Client: The target is a membrane-associated eicosanoid/glutathione metabolism (MAPEG) protein from Mycenaceae: MASSAFLYTPLSLYSIPAVWLTAFVPVMLKSAAINKLKGFNNVQPRGNTARVSGDSKIPPAIAQRIERMEGAHFNGNENFPIWVAAVLAGKFAGLDNYTMNVVSLSYVFGRTLYNYIYINQTTRFQSALRSLVFFGSLSLPMYLLFSAANKLAKQ

The starting design is a 67-residue minibinder: GFHLGSPPGLFFLFLFFLFFFQFEGLYAEFDKYIDQYVRTMKRKDDGDISDDEAEEALEEINRKVRR

Modelled complex:
Amino acid sequence: MASSAFLYTPLSLYSIPAVWLTAFVPVMLKSAAINKLKGFNNVQPRGNTARVSGDSKIPPAIAQRIERMEGAHFNGNENFPIWVAAVLAGKFAGLDNYTMNVVSLSYVFGRTLYNYIYINQTTRFQSALRSLVFFGSLSLPMYLLFSAANKLAKQ
Amino acid sequence: GFHLGSPPGLFFLFLFFLFFFQFEGLYAEFDKYIDQYVRTMKRKDDGDISDDEAEEALEEINRKVRR
């Protein structure tokens, strides 16, 4: 009985900290890696990726993966506000619990899959898959925003 | 009441498994190659291997990480 019954309980707000955490994990991993490689410079913390990328002794694939961890973090931060707005607008407009929960779980999964593809990608084909996951995932907050706006416009 | 079988508990378990698999897929193998880099540079610095041997080892690490 652990399957779909919980989807009717109003749980979608928990996705807000979950999505935030999907953006935070990549920068945690980047920082841990940099600390092992060169020691993390906390006086100039935003310069650490360049320190790794500029070090000719570090294998380029290591530096490039760290750069992609940073990119995944920035992408997550850039897209976090629209998710917060979508969840709050959907709850404000009274969208049903099932829709809010399914879309929220799908979005957490989509953000997680985005990070996995981005950080691991090495080919143009894999980067195309990343873009497809990005736009597919973006459709979810847009769906909630549009549905919420439409519902309120009919009142 | 919160417990693991309740609706909030089931939602939390789903999130936990997603983050666990993210850590496994993003970090465990990469961390291994960082450790190999650190060990190689230490052996070079200690004089246990030559500069050329260290460079060859770093090229192998690069190929493995690129995969």

How does it sit?

Consultant: All structures and binding effects here are computed, not measured, and may be mistaken. The binder's first helix lays a hydrophobic stretch, Pro7 to Phe30, along the target's helices. Further on, Asp31 and Asp35 form salt bridges with target Lys36. The second helix rests against target Pro59, Ala61 and Ile62.

Client: Is the binder mutant Leu18Asp/Gln22Phe/Arg66Ala likely to hurt the interaction?

Consultant: No, it is predicted to help, and becomes the working design. Gln22 touches only target Thr112, whereas Phe22 also reaches Phe109, Leu113 and Tyr116, a patch suited to an aromatic ring. Asp18 adds a hydrogen bond to target Thr112, and position 66 stays peripheral. Either gain could contribute.

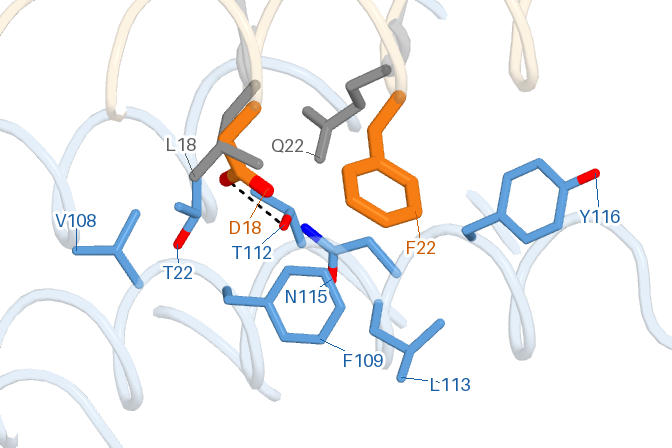
Gln22Phe/Leu18Asp, with old side chains gray, new ones orange, and target residues including Phe109, Thr112 and Tyr116 blue. Each close-up shows one of several predicted models, with close polar atoms joined by dashes; the description keeps to bonds found in a majority of the models.

Client: For Phe11Ile/Phe14Leu/Phe30Met, which way does binding move?

Consultant: Downward, by prediction. Ile11 loses target Asn101, Leu14 trades target Leu105 for Phe6, and Met30 keeps target Met69 but releases Ile62, Arg65 and Ile66. Removing the rings together probably thins the packing.

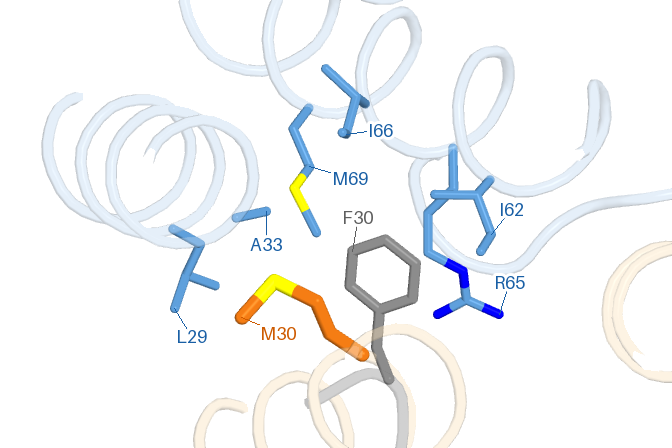
Phe30Met near target Ile62, Arg65, Ile66 and Met69.

Client: Could Pro7Gly/Asp18Ser/Asp35Glu/Leu58Ile weaken the interaction?

Consultant: Yes, it is expected to. Gly7 leaves target Ala5 and Phe6, and Ser18 seems too short to keep the hydrogen bond to target Thr112. Glu35 preserves its salt bridge and Ile58 meets target Pro59, apparently without compensating.

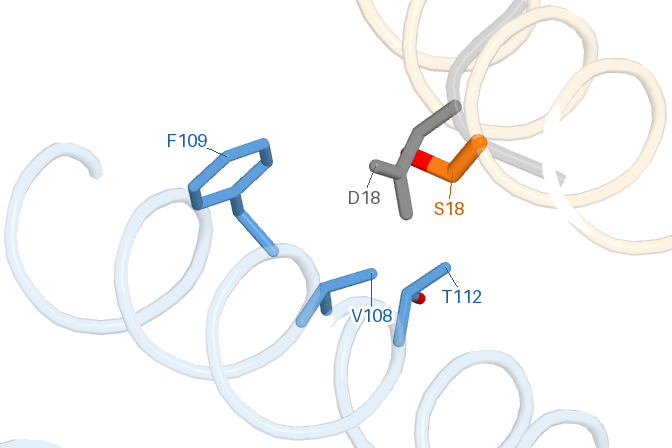
Asp18Ser beside target Val108, Phe109 and Thr112.

Client: Does Phe23Tyr/Leu26Ile help or hurt?

Consultant: It helps in the predictions, and both swaps join the working design. Phe23 lies against target Val25 and Leu29; Tyr23 hydrogen-bonds to target Asn115 and the Thr22 backbone. Its hydroxyl plausibly satisfies polar groups within a greasy surface. Ile26 gives up target Leu29 but keeps Tyr116 and Ile119.

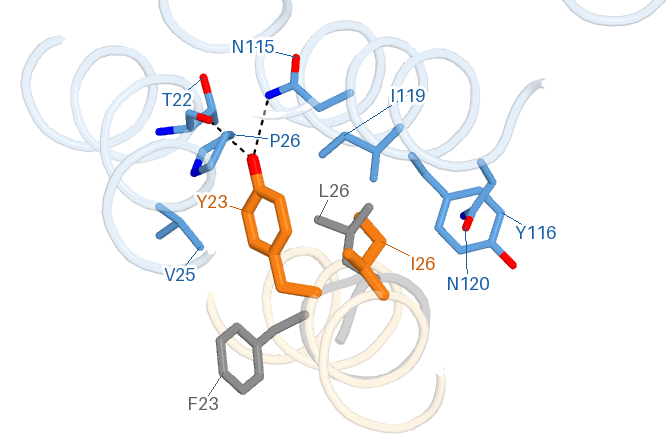
Leu26Ile/Phe23Tyr among target Thr22, Asn115, Tyr116 and Ile119.

Client: Is Phe30Tyr/Ile34Val/Met41Phe/Asn62Ala likely to hurt?

Consultant: Yes, predicted binding falls sharply. Tyr30 gains a hydrogen bond to the target's Ile62 backbone, but Ala62 loses one to its Ala61 backbone. The smaller Val34 drops target Ala33 and Ile62, and Phe41 leaves target Lys57.

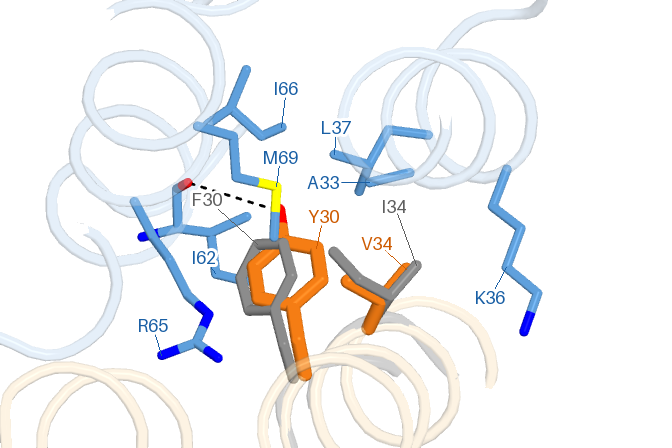
Phe30Tyr/Ile34Val near target Ala33, Leu37 and Ile62.

Client: Which direction does Phe11Arg/Phe14Met/Leu58Glu take binding?

Consultant: Steeply downward, as modelled. Both phenylalanines cover target Leu105, and neither replacement holds a steady contact. Arginine's charge probably suits that hydrophobic patch poorly. Position 58 remains marginal.

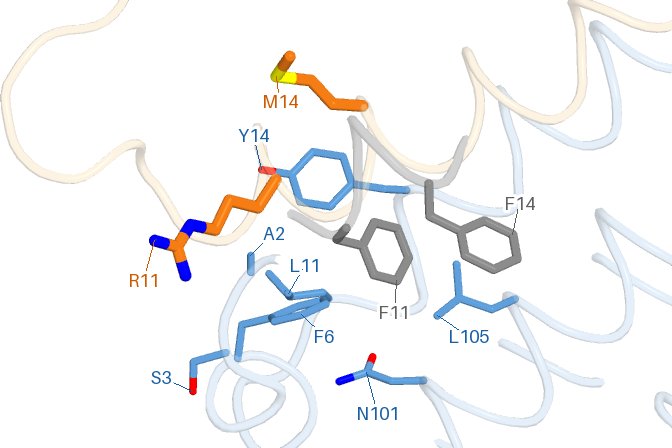
Phe11Arg/Phe14Met near target Phe6, Leu11 and Leu105.

Client: Could Tyr37Arg/Leu58Met weaken it?

Consultant: Yes, a large loss is predicted. Tyr37 nestles against target Leu37, Ile58 and Pro59. Arg37 keeps only the proline, and its new hydrogen bond to the target's Lys57 backbone seems a poor substitute. Met58 makes no lasting contact.

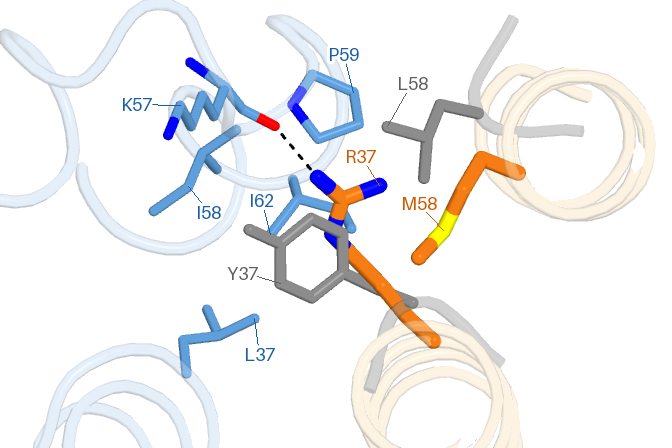
Tyr37Arg/Leu58Met beside target Leu37, Lys57, Ile58 and Pro59.

Client: Does Leu15Val/Phe30Met/Tyr33Asp/Asn62Asp help or hurt?

Consultant: It is predicted to help, and this mutant becomes the working design. Tyr33 hardly reaches the target, while Asp33 forms a salt bridge with target Arg65. Asp62 keeps its hydrogen bond and adds target Pro60. Val15 retains only target Ala18, and Met30 shifts toward target Leu29 and Ala33. Met30 also appears in an earlier losing mutant, so its own effect is unclear.

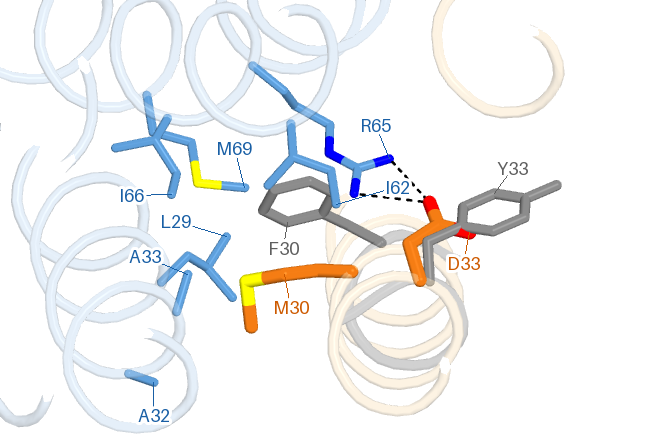
Phe30Met/Tyr33Asp near target Leu29, Ala33, Arg65 and Met69.

Client: Is Phe22Tyr/Met41Arg likely to hurt?

Consultant: Yes, badly, by prediction. Tyr22 abandons target Phe109, Leu113 and Tyr116 to hydrogen-bond with Asn115 and the Thr22 backbone, the site binder Tyr23 uses in the working design. The tyrosines may compete. Arg41 also loses target Lys57.

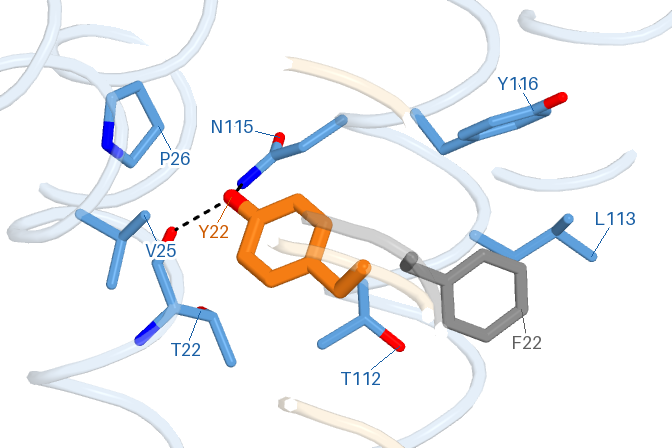
Phe22Tyr among target Thr22, Leu113, Asn115 and Tyr116.

Client: For Phe14Gln/Phe22Leu/Tyr23Met/Val38Leu, which way does binding go?

Consultant: Far downward in the predictions, and the binder shifts position. Gln14 leaves target Leu105, Leu22 keeps only target Tyr116, and Met23 cannot reproduce tyrosine's hydrogen bonds. Leu38 settles against target Lys36, apparently a small return.

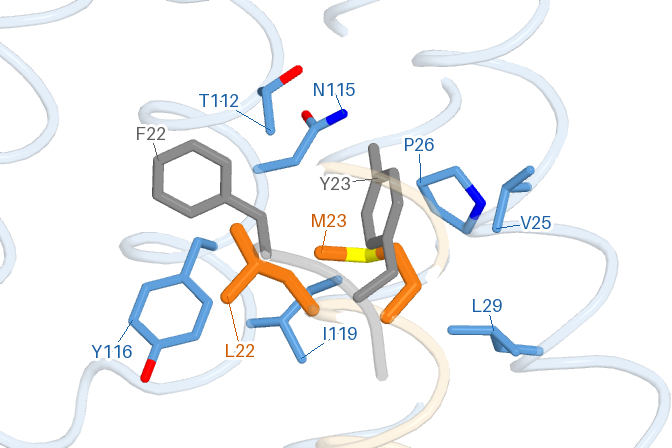
Tyr23Met/Phe22Leu near target Val25, Leu29, Asn115 and Tyr116.

Client: Could Pro8Trp/Glu29Asp/Asp62Leu/Val65His weaken the interaction?

Consultant: Yes, it is expected to weaken greatly. Trp8 adds a hydrogen bond to target Tyr14, and Asp29 replaces Asp33 as the partner of target Arg65. However, Leu62 loses target Pro59 and the Ala61 hydrogen bond, while His65 loses target Ile62, which may loosen the second helix.

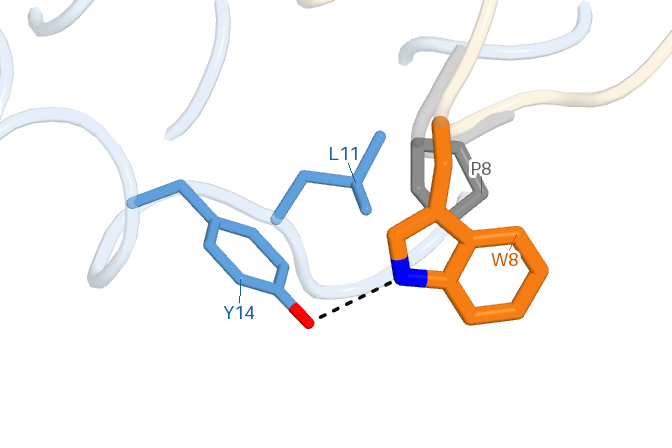
Pro8Trp beside target Leu11 and Tyr14.

Client: Does Asp33Tyr/Leu58Ile/Ala66Asn help or hurt?

Consultant: Neither: predicted binding is about the same, so the working design stands. Asp33's salt bridge to target Arg65 disappears, but binder Glu29 takes it over, which may cushion the loss. Ile58 and Asn66 engage target Pro59 and Ala61, respectively, more fully than before.

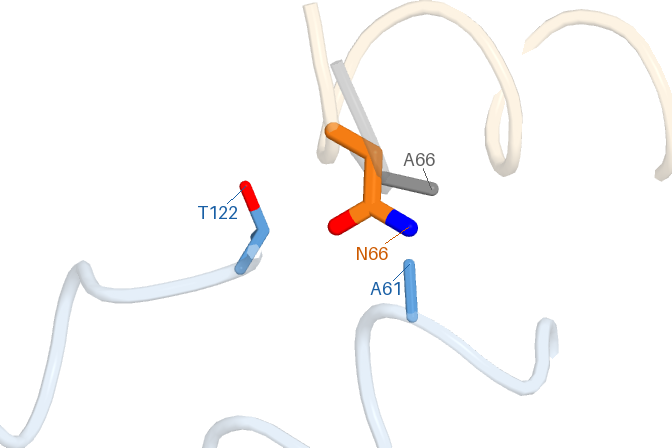
Ala66Asn near target Ala61 and Thr122.

Client: Is Leu10Lys/Phe11Leu likely to hurt?

Consultant: No, modelled binding stays similar, and the swaps are not kept. Lys10 still touches target Phe6. Leu11 loses target Ser15 but holds the target's Leu11, Tyr14 and Leu105, suggesting that a hydrophobic side chain can serve here without a ring.

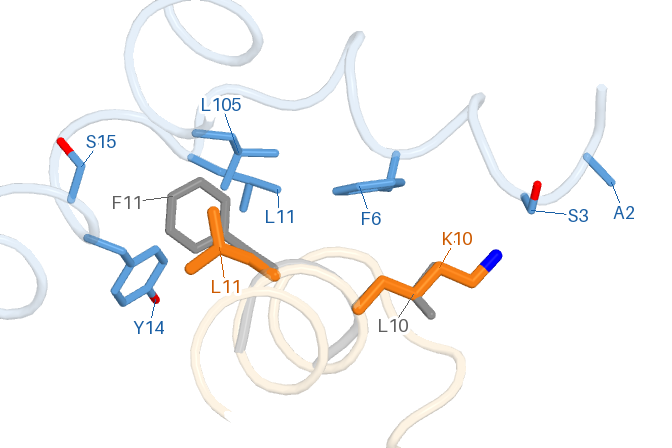
Phe11Leu/Leu10Lys near target Phe6, Leu11, Tyr14 and Leu105.

Client: In which direction does Phe19Val/Tyr27Glu/Asp31Asn move binding?

Consultant: Sharply downward, as computed. Phe19 spans target Leu21, Thr22, Val25 and Thr112, a surface valine scarcely reaches. Glu27 puts a charge against target Leu29, and Asn31 trades the salt bridge with target Lys36 for a hydrogen bond. Each could cost something.

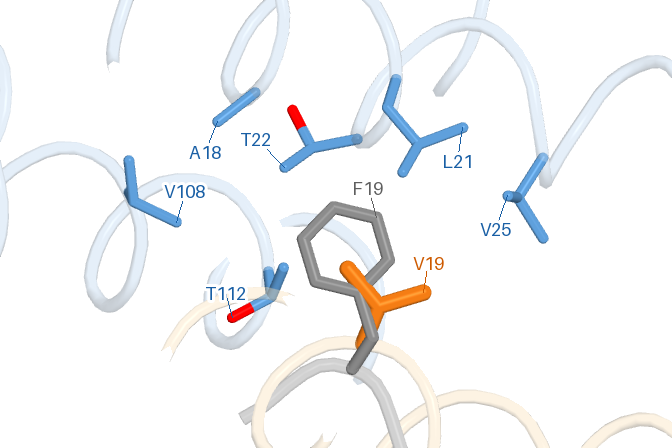
Phe19Val facing target Leu21, Thr22, Val25 and Thr112.

Client: Could Leu10Ile/Tyr23Thr/Tyr27Phe/Asp62Thr weaken it?

Consultant: Yes, the predicted weakening is large. Thr23 touches only target Leu29, losing tyrosine's hydrogen bonds. The other swaps largely preserve their contacts, which points toward position 23, though binder Asp33 also loses its salt bridge.

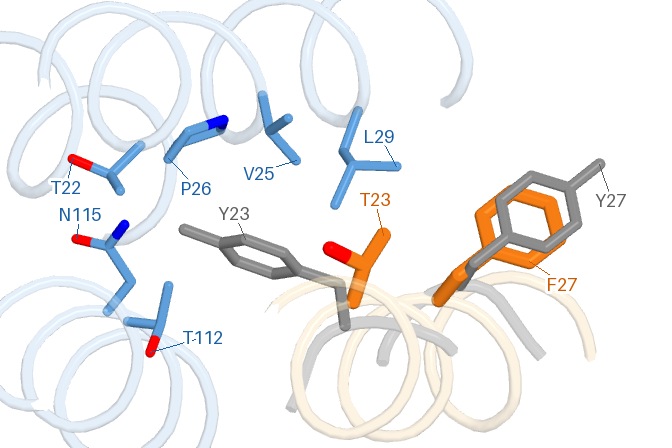
Tyr23Thr/Tyr27Phe near target Thr22, Leu29 and Asn115.

Client: Does His3Ser/Phe22Gln/Ala66Arg help or hurt?

Consultant: It hurts heavily in the predictions. Gln22 retains only target Thr112, while binder Tyr23 slips from its packing against target Asn115. Positions 3 and 66 have little contact before or after, so the missing ring is the likeliest cause.

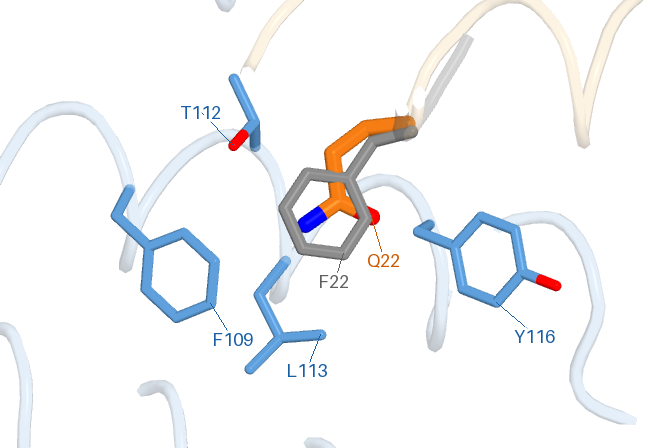
Phe22Gln facing target Phe109, Thr112, Leu113 and Tyr116.

Client: Is Phe22Trp/Tyr23Gln/Asp62Glu/Arg67Pro likely to hurt?

Consultant: Yes, a steep drop is expected. Trp22 and Glu62 keep their predecessors' partners, and Pro67 meets target Thr123. Gln23, however, holds only target Val25 and loses the hydrogen bonds, suggesting that polarity without tyrosine's reach is insufficient.

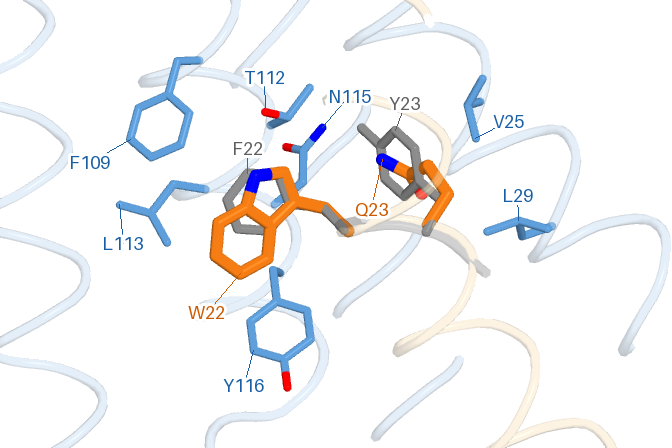
Tyr23Gln/Phe22Trp among target Val25, Phe109, Asn115 and Tyr116.

Client: For Asp31Gln/Ala66Trp, which way does binding change?

Consultant: Downward, by prediction. Neutral Gln31 gives up the salt bridge to target Lys36. Trp66 merely grazes target Thr122, so its bulk appears to offer nothing in exchange.

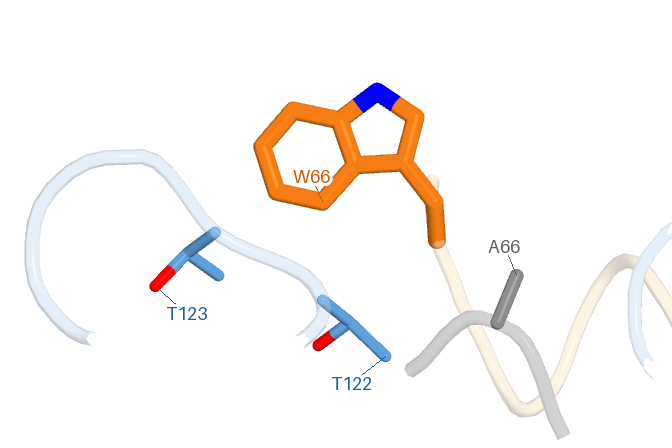
Ala66Trp near target Thr122 and Thr123, with the old binder overlaid on the new pose.

Client: Could Asp18Leu/Val38Lys/Asp62Asn weaken the interaction?

Consultant: Yes, modelled binding weakens. Leu18 adds target Val108 but loses the hydrogen bond to Thr112. Lys38 gains a hydrogen bond to the target's Lys36 backbone, and Asn62 keeps the one to target Ala61. Together with the Ser18 mutant, this hints that Asp18's hydrogen bond matters, though neither isolates it.

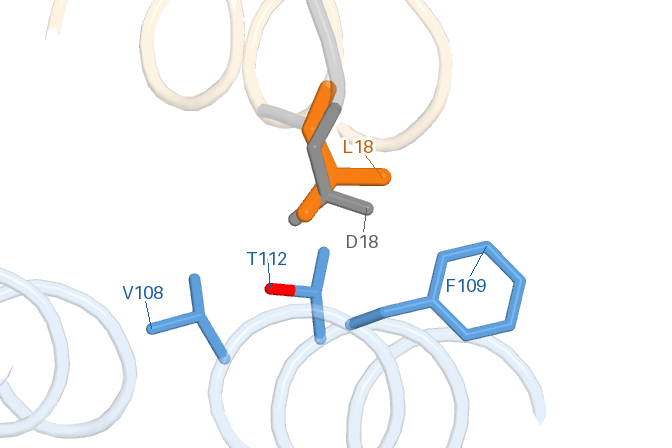
Asp18Leu beside target Val108, Phe109 and Thr112.

Client: Which design comes out best overall?

Consultant: The working design, carrying Leu15Val/Leu18Asp/Gln22Phe/Phe23Tyr/Leu26Ile/Phe30Met/Tyr33Asp/Asn62Asp/Arg66Ala. It is predicted to bind far better than the start, with a confidently modelled interface.

Its sequence is: GFHLGSPPGLFFLFVFFDFFFFYEGIYAEMDKDIDQYVRTMKRKDDGDISDDEAEEALEEIDRKVAR

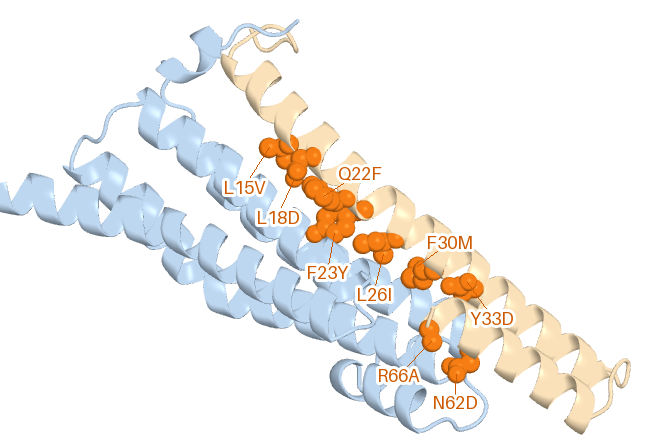
The final complex, with the target pale blue, the binder pale orange and side chains that differ from the start as orange spheres.

Client: What does this target want from a binder?

Consultant: The predictions favor an aromatic core on the first helix: Phe19 against target Leu21 and Val25, Phe22 against target Phe109, Leu113 and Tyr116, and Tyr23 reaching target Asn115 and the Thr22 backbone. On either side they favor hydrophobic packing, from phenylalanine or leucine at binder position 11 and from Phe14, Ile34 and Tyr37.

They also favor well-placed acids: Asp18 at target Thr112, Asp31 and Asp35 at target Lys36, Asp33 or Glu29 at target Arg65, and Asp62 at the target's Ala61 backbone.

Because the swaps come in groups, these roles are inferences. Still, the predictions argue against shrinking the core rings, adding a hydroxyl at binder position 22, placing arginine at 11 or 37, neutralizing 31, or making 62 nonpolar. New hydrogen bonds at the edges do not appear to repay those losses.